# Minibinder mutations against a DUF386 family protein

The target is a DUF386 family protein from Eubacteriales.

Target sequence: MIYSKMKYIETYRGIHPNLDKAIDFLLETDLKTLSLGRNEVDGDKVFINRFNYQTIPIEEGAFEAHEKYLDIHLLISGKERIAISDMSCMTIKSKDTIKDGIDCEGPIDQLIFMEPGDVLIAFPHDAHMVKLESSGICEVEKVVVKVLWK

Starting binder: GKEEEERRERQKEEFTEYLEQLYKENKITEEEKEELYKAMEEDDVDFETPDGDRLYFRGNRLFIDLRQ

The predicted pose of the binder on its target:
């Protein structure tokens, strides 16, 4: 995983062409102007979901992963924690190849604090447990960039 | 206050646009869309799409919770 700041996101150009497209779009775009739901940048190669939720207790969290897409996690508002663990340490519970989703269980290796201005890039080897409360229940306005990796 | 009313009106506009997107994508029927419009006016939305995304009210706020 890459945990960084939006102001440094250009550092991560040169890894993959679709990631470059995502980075360039993020540098050009005010996230508050995105529509709720799906926003296309380059068809299915690069698209962005904008949505919102209340955070949950860590005990209610569930790990997920993706086989084809990497995620770029960004917050418009609020705060949360995201747990990250290597997929080699996880037990796979189910897969949905149509939605590119893996449900899995395992230990928490890292617990990452997220607020506006932070960036978390989760690759297919990064199991992630999202929506976790930091200091109580909080409303989060979320952006996830989906980047076709494989 | 006036700021809260403006935020709520903006939220309704965004939700309306999202429902139209779901309808265009065949994730909801026209009947479901009309029911969700009515539910929004009553602060009583609780709906799950075929993809498992959840739309719900908690307090005076509408949440659209997508699988990440």
């Amino acid at each position: 995983m890459i945990y960084s700041k939006m102001k440094y996101i250009e550092t991560y150009r040169g890894i993959h062409p679709n990631l470059d497209k995502a980075i360039d779009f993020l540098l050009e775009t005010d996230l508050k102007t995105l529509s709720l739901g799906r926003n296309e940048v380059d068809g299915d190669k690069v698209f962005i979901n904008r949505f919102n939720y209340q955070t949950i207790p860590i005990e209610e969290g569930a790990f997920e992963a993706h086989e084809k897409y990497l995620d770029i996690h960004l917050l418009i508002s609020g705060k949360e924690r995201i747990a990250i663990s290597d997929m080699s340490c996880m037990t796979i519970k189910s897969k949905d190849t149509i939605k590119d989703g893996i449900d899995c269980e395992g230990p928490i290796d890292q617990l990452i604090f997220m607020e506006p201005g932070d960036v978390l890039i989760a690759f297919p080897h990064d199991a992630h447990m999202v929506k976790l409360e930091s200091s109580g229940i909080c409303e989060v306005e979320k952006v996830v960039v989906k980047v076709l990796w494989k | 206050g006036k700021e809260e009313e403006e935020r709520r009106e903006r939220q309704k506009e965004e939700f309306t646009e999202y429902l139209e997107q779901l309808y265009k994508e065949n994730k909801i029927t026209e009947e479901e869309k009309e029911e969700l419009y009515k539910a929004m006016e009553e602060d009583d939305v609780d709906f799950e799409t075929p993809d498992g995304d959840r739309l719900y009210f908690r307090g005076n706020r509408l949440f659209i919770d997508l699988r990440q």

All structures and all shifts in binding described here are computed predictions, unchecked by experiment.

## The first helix and the edges of the site

Q: In the binder, Y18 rests on target L36 and G37, while R61 packs against target E139 and forms a salt bridge with it. What do Y18A and R61L do together?

A: The pair ranks worse than the parent sequence, here the starting binder. No reliable bound structure emerges. Alanine lacks the ring and leucine lacks the charge, so either loss could be responsible.

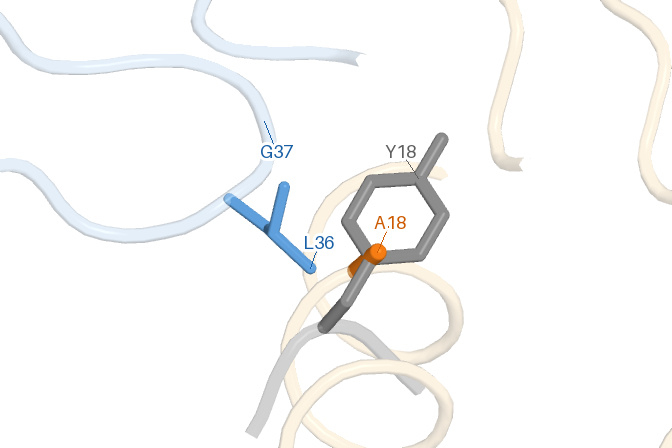
Y18A is shown beside target L36 and G37, with the old side chain gray, the new one orange and target residues blue. The close-ups each come from a single predicted structure, whose polar contacts are dashed; some don't hold up in repeat predictions, and the text doesn't count them.

Q: Binder F63, on the third strand, lies against target N52, Y53, Q54 and E139. What if F63I is combined with Y18K, at the residue covering target L36 and G37?

A: This round is predicted to destabilize the complex greatly, and the binder's placement becomes uncertain. Both mutations remove an aromatic ring, whose broad face probably covers the target better than a branched or flexible chain.

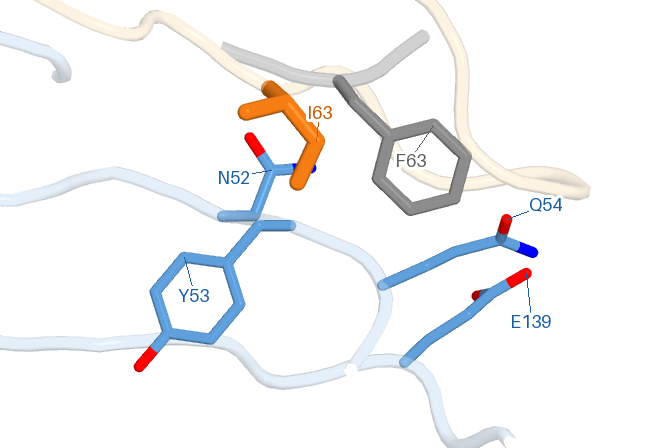
F63I is drawn with target N52, Y53, Q54 and E139, the variant overlaid on the parent's pose.

Q: Binder Y56 only grazes target Y53 and Q54, and R67 forms a salt bridge with target D103. How do Y56V and R67V fare?

A: The ranking is essentially unchanged, and the parent sequence stays. Neither valine keeps a consistent contact with the target, which suggests that the ring at 56 and this salt bridge contribute little.

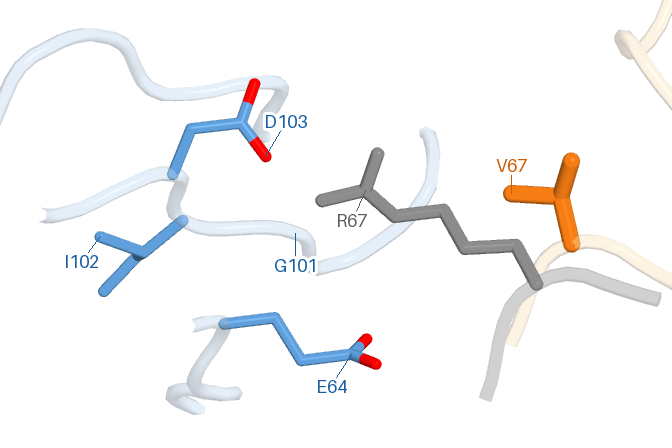
R67V appears near target E64, G101, I102 and D103.

Q: On the binder's first helix, E14 packs against target L36 and pairs with target R50, while F15 just brushes L36. What follows from E14T with F15L?

A: The variant ranks worse, and its contacts cannot be read with confidence. Threonine is short and uncharged, so a lost salt bridge is a plausible cause, though F15L may also disturb the binder's own packing.

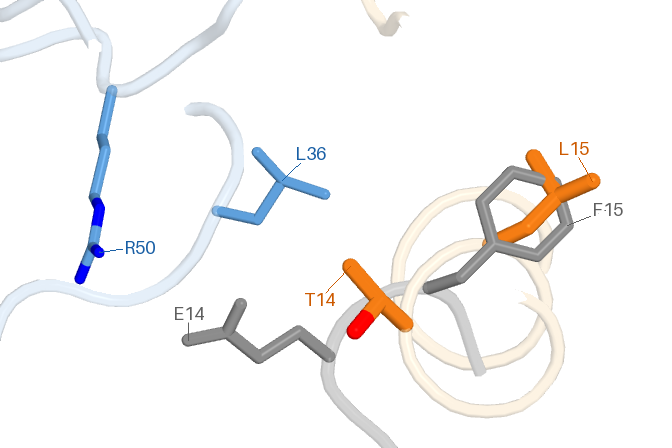
E14T and F15L are shown with target L36 and R50.

Q: Binder D51, in a loop, leans on target K99 and makes a backbone hydrogen bond to it. What happens when D51E joins Y56K, at the residue skimming target Y53 and Q54?

A: Together they are predicted to destabilize the complex, with no dependable binding mode. Glutamate preserves the charge but is longer, and lysine adds a positive charge to the second strand. Which matters is unclear.

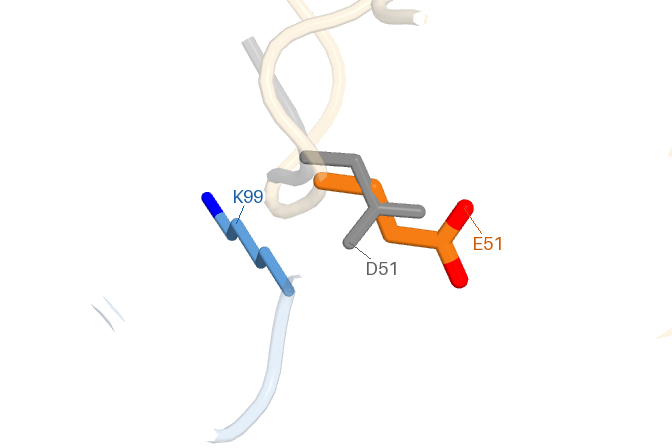
D51E is shown next to target K99.

Q: Binder R10 has no lasting contact with the target, whereas E14 meets target L36 and R50. What is the effect of R10W and E14R?

A: This pair ranks worse, and the model cannot place it convincingly. An arginine at 14 would face the like charge of target R50, so repulsion is a reasonable explanation. The tryptophan's own effect is unknown.

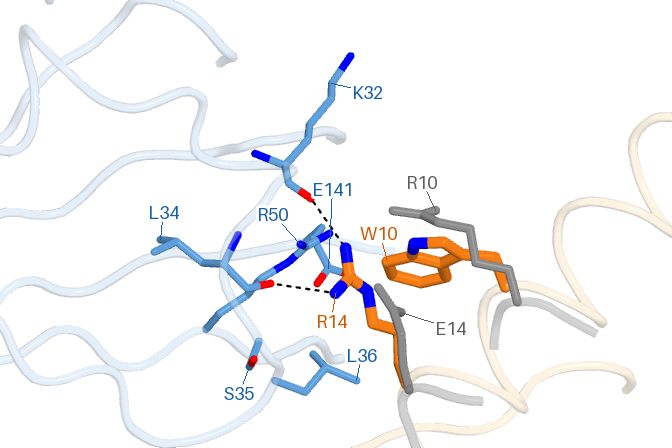
E14R and R10W are drawn with nearby target residues, including L36, R50 and E141.

## The third strand and the helix beside it

Q: Binder Q21 hydrogen-bonds to the backbone of target R38. Binder D65 packs against target Y53 and forms a salt bridge with target K131. How does the design respond to Q21Y and D65L?

A: It ranks much worse, and no trustworthy structure of the complex results. Leucine cannot pair with a lysine, and a bulky tyrosine is unlikely to reproduce the glutamine's hydrogen bond, so two polar links may be lost at once.

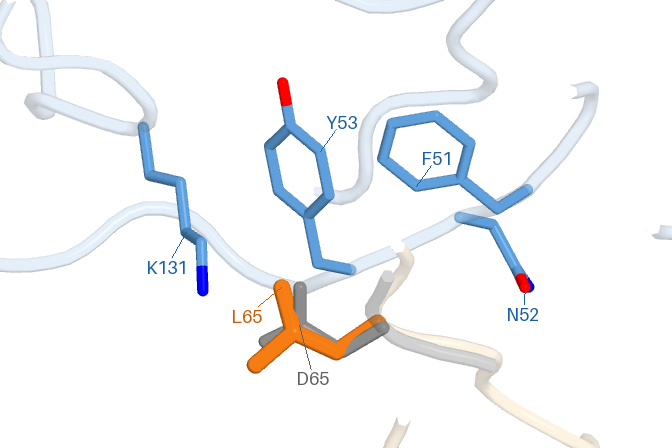
D65L is drawn with target F51, N52, Y53 and K131, the variant overlaid on the parent's pose.

Q: Binder G52, on the second strand, lies at the fringe of target K99. What comes of G52S together with E14P, at the partner of target L36 and R50?

A: A large destabilization of the complex is predicted, leaving the binding mode unresolved. Proline removes the charge and lacks the backbone NH that a helix needs, so it probably distorts the first helix. Serine could add strain if position 52 relies on glycine's flexibility.

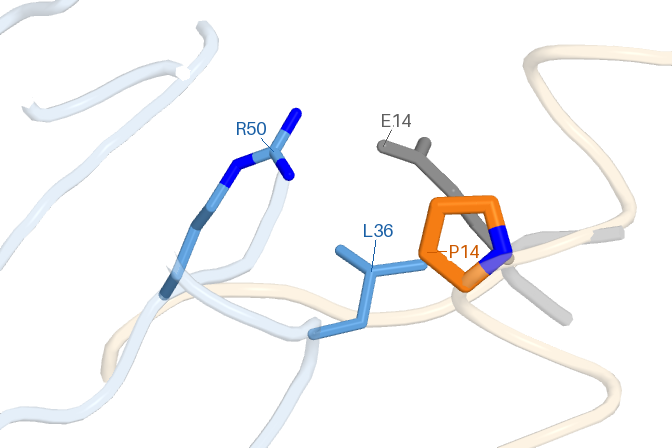
E14P is shown with target L36 and R50, the variant superimposed on the parent's pose.

Q: Binder L62 makes a backbone hydrogen bond to target N52, and F15 has only a glancing contact with target L36. What about F15E and L62Q?

A: The result ranks worse and gives no clear docked arrangement. Contacts explain little here, since glutamine offers the same backbone as leucine. Making two hydrophobic residues polar may instead weaken the binder's core.

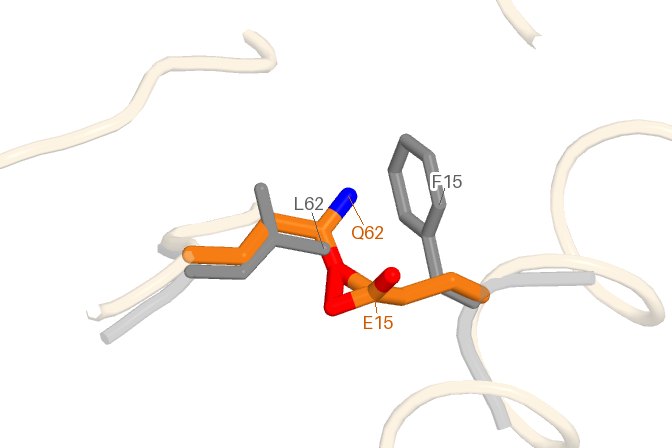
L62Q and F15E are shown with no target residue close enough to draw.

Q: Binder Y56 sits at the margin of target Y53 and Q54, and D65 engages target Y53 and K131. Where do Y56F and D65P leave the design?

A: They leave it ranking far worse, without a credible position on the target. Y56F removes only a hydroxyl at a site that tolerated valine, so suspicion falls on D65P. Proline gives up the negative charge and fits poorly in a strand.

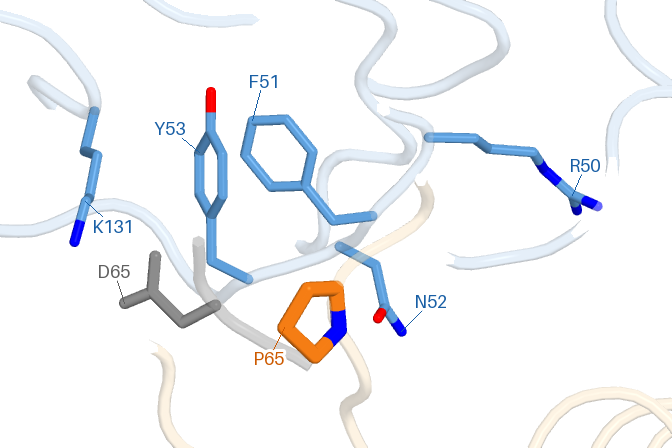
D65P appears with target R50, F51, N52, Y53 and K131, the variant laid over the parent's pose.

Q: Binder I64 packs against target L36 and hydrogen-bonds through its backbone to target N52. What happens with I64L plus E14I, at the residue touching target L36 and R50?

A: These mutations are predicted to destabilize the complex, and the new contacts remain uncertain. Isoleucine at 14 cannot form the salt bridge. Leucine at 64 lacks the branch next to the backbone that favors strands, which may add to the cost.

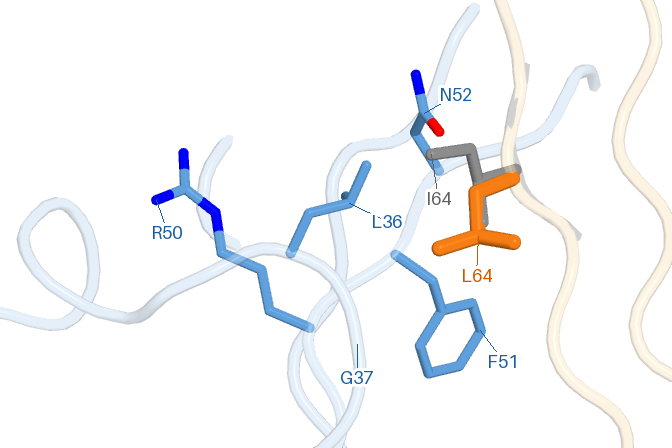
I64L is shown among target L36, G37, R50, F51 and N52.

Q: Binder F63 covers target N52, Y53, Q54 and E139, and its neighbor I64 meets target L36 and N52. What do F63I and I64G produce?

A: The variant ranks much worse and has no well-defined bound state. With the ring gone and no side chain at 64, the strand probably loses both packing and stiffness where it pairs with the target.

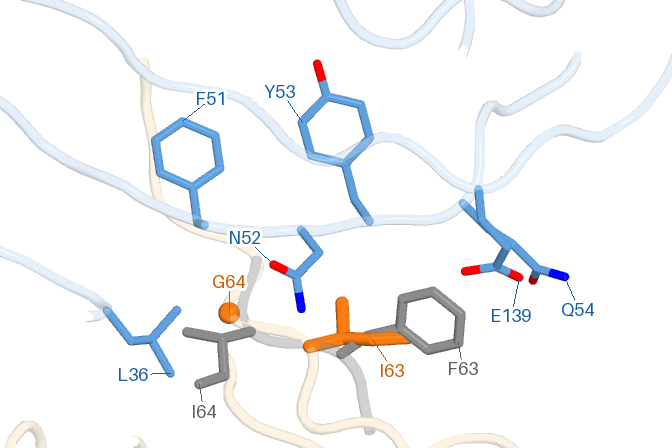
F63I and I64G are drawn with target L36, F51, N52, Y53, Q54 and E139.

Q: Binder E14 contacts target L36 and R50, and D51 contacts target K99. How do E14D and D51S compare with the parent sequence?

A: They rank worse, with no pose firm enough to interpret. Aspartate keeps the charge at 14 but may be too short to reach target R50, and it suits helices less well. Serine at 51 could contribute too.

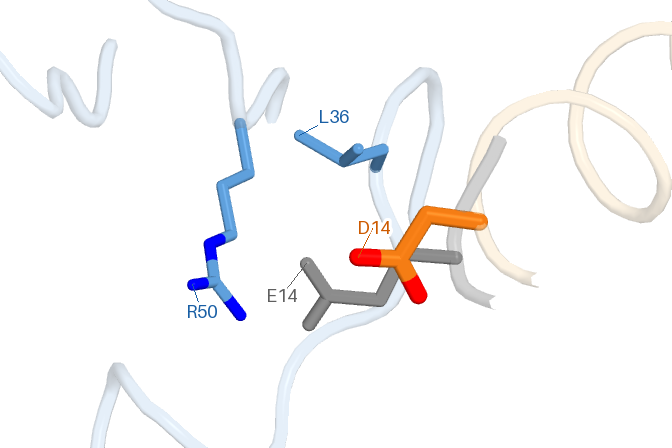
E14D is shown beside target L36 and R50.

Q: Binder D44 lies in a loop and makes no regular contact with the target, while I64 touches target L36 and N52. What results from D44T and I64V?

A: The pair is predicted to stabilize the complex greatly and becomes the parent sequence. T44 still makes no regular contact, and V64 keeps the packing on target L36 and the backbone bonds to target N52, so these contacts do not explain the gain. Valine keeps the strand-favoring branch and may fit more comfortably, but neither mutation is tested alone.

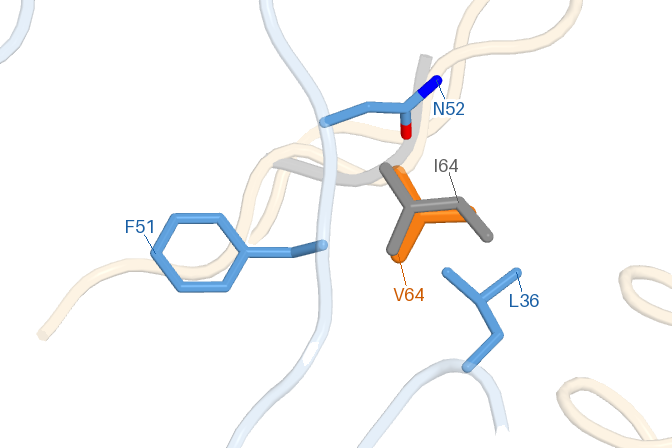
I64V is shown with target L36, F51 and N52.

## The loop near target K99 and the binder's tail

Q: In the parent sequence, now carrying D44T and I64V, binder D51 packs against target K99 and forms a salt bridge with it. Y56 still grazes target Y53 and Q54. What do D51Q and Y56T change?

A: Predicted stability stays about level, so neither is adopted. Q51 trades the salt bridge for a backbone hydrogen bond to target K99, and T56 has no consistent contact. A negative charge at 51 appears dispensable in this setting.

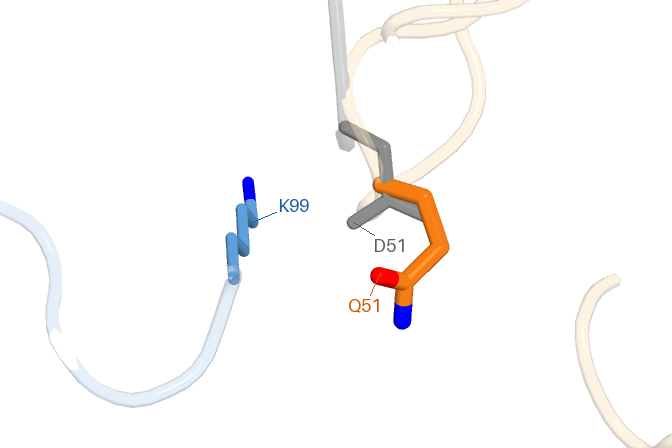
D51Q is drawn beside target K99.

Q: Binder Q68 now hydrogen-bonds to target N49 and packs against target F51 and V144, while F63 spans target N52, Y53, Q54 and E139. How do F63L and Q68T perform?

A: The combination ranks worse. L63 retains only target Q54. T68 packs against target N49 and F51 and makes backbone hydrogen bonds to target H66 and K146, but loses V144 and the hydrogen bond to N49. Reduced coverage at 63 would fit the earlier F63I results, though the shorter residue at 68 may share the blame.

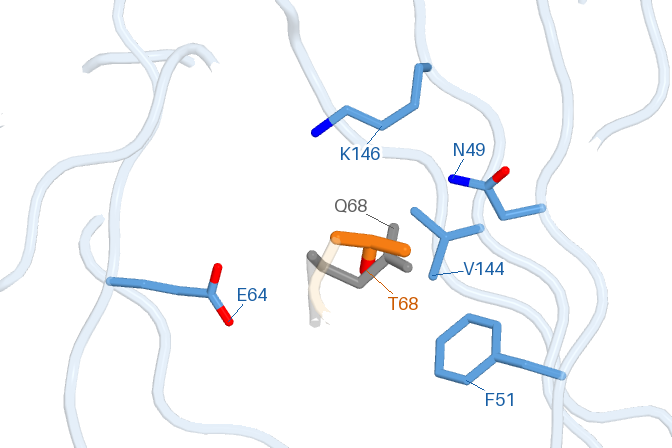
Q68T is shown with target N49, F51, E64, V144 and K146.

Q: Binder Y23, on the first helix, makes no stable contact with the target, and L66, in the tail, rests on target G37, N49 and F51. What is the outcome of Y23L and L66M?

A: This variant ranks better, and both mutations are kept. L23 makes no stable contact either, and M66 touches the same residues as leucine did. Elsewhere, binder Q21 gains packing against target G37 and R38, and binder Q68 gains a hydrogen bond to target Y53 while losing the one to N49. Flexible methionine may let the binder settle differently, but Y23L could also act through the fold.

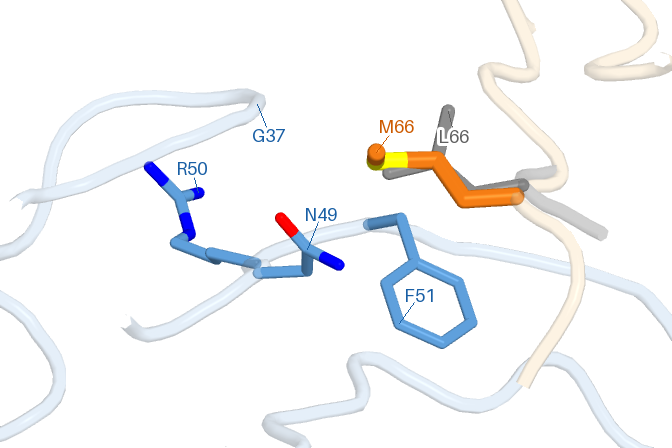
L66M is drawn with target G37, N49, R50 and F51.

## The whole interface

The best design carries Y23L, D44T, I64V and L66M. It ranks far better than the starting binder, and its interface is predicted with confidence.

Final binder: GKEEEERRERQKEEFTEYLEQLLKENKITEEEKEELYKAMEEDTVDFETPDGDRLYFRGNRLFVDMRQ

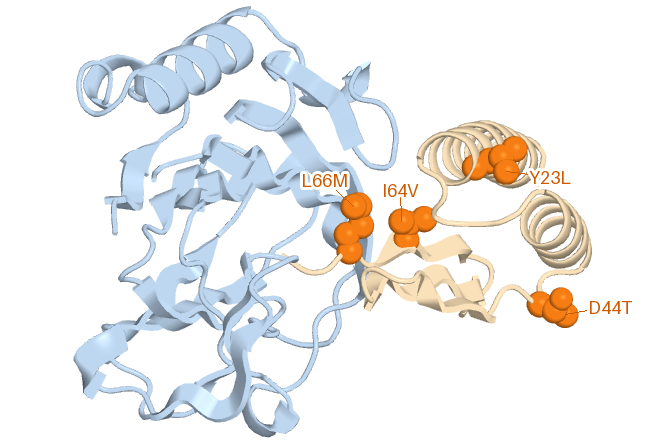
The final complex is shown with the target pale blue, the binder pale orange and the side chains that differ from the start as orange spheres.

The predictions favor a binder strand that pairs with the backbone of target N52. Because every round changes two residues, preferences at single positions are inferences. On that strand they point to an aromatic ring at 63 over target N52, Y53, Q54 and E139, a small branched residue such as valine at 64 against target L36, and an acid at 65 for target K131. Binder R61 adds a salt bridge to target E139.

In the tail, the favored design puts hydrophobic M66 against target G37, N49 and F51, and polar Q68 within hydrogen-bonding reach of target Y53, H73 and K142. On the helix, the predictions favor glutamate at 14 for target R50, tyrosine at 18 over target L36 and G37, and glutamine at 21 for the backbone of target R38. Binder positions 56 and 67 appear more forgiving, as does 51 in the glutamine variant.

The predictions argue against proline in the contacting helix or strand, glycine at 64, polar replacements for the hydrophobic residues at 15 and 62, a positive charge facing target R50, and loss of the rings at 18 and 63.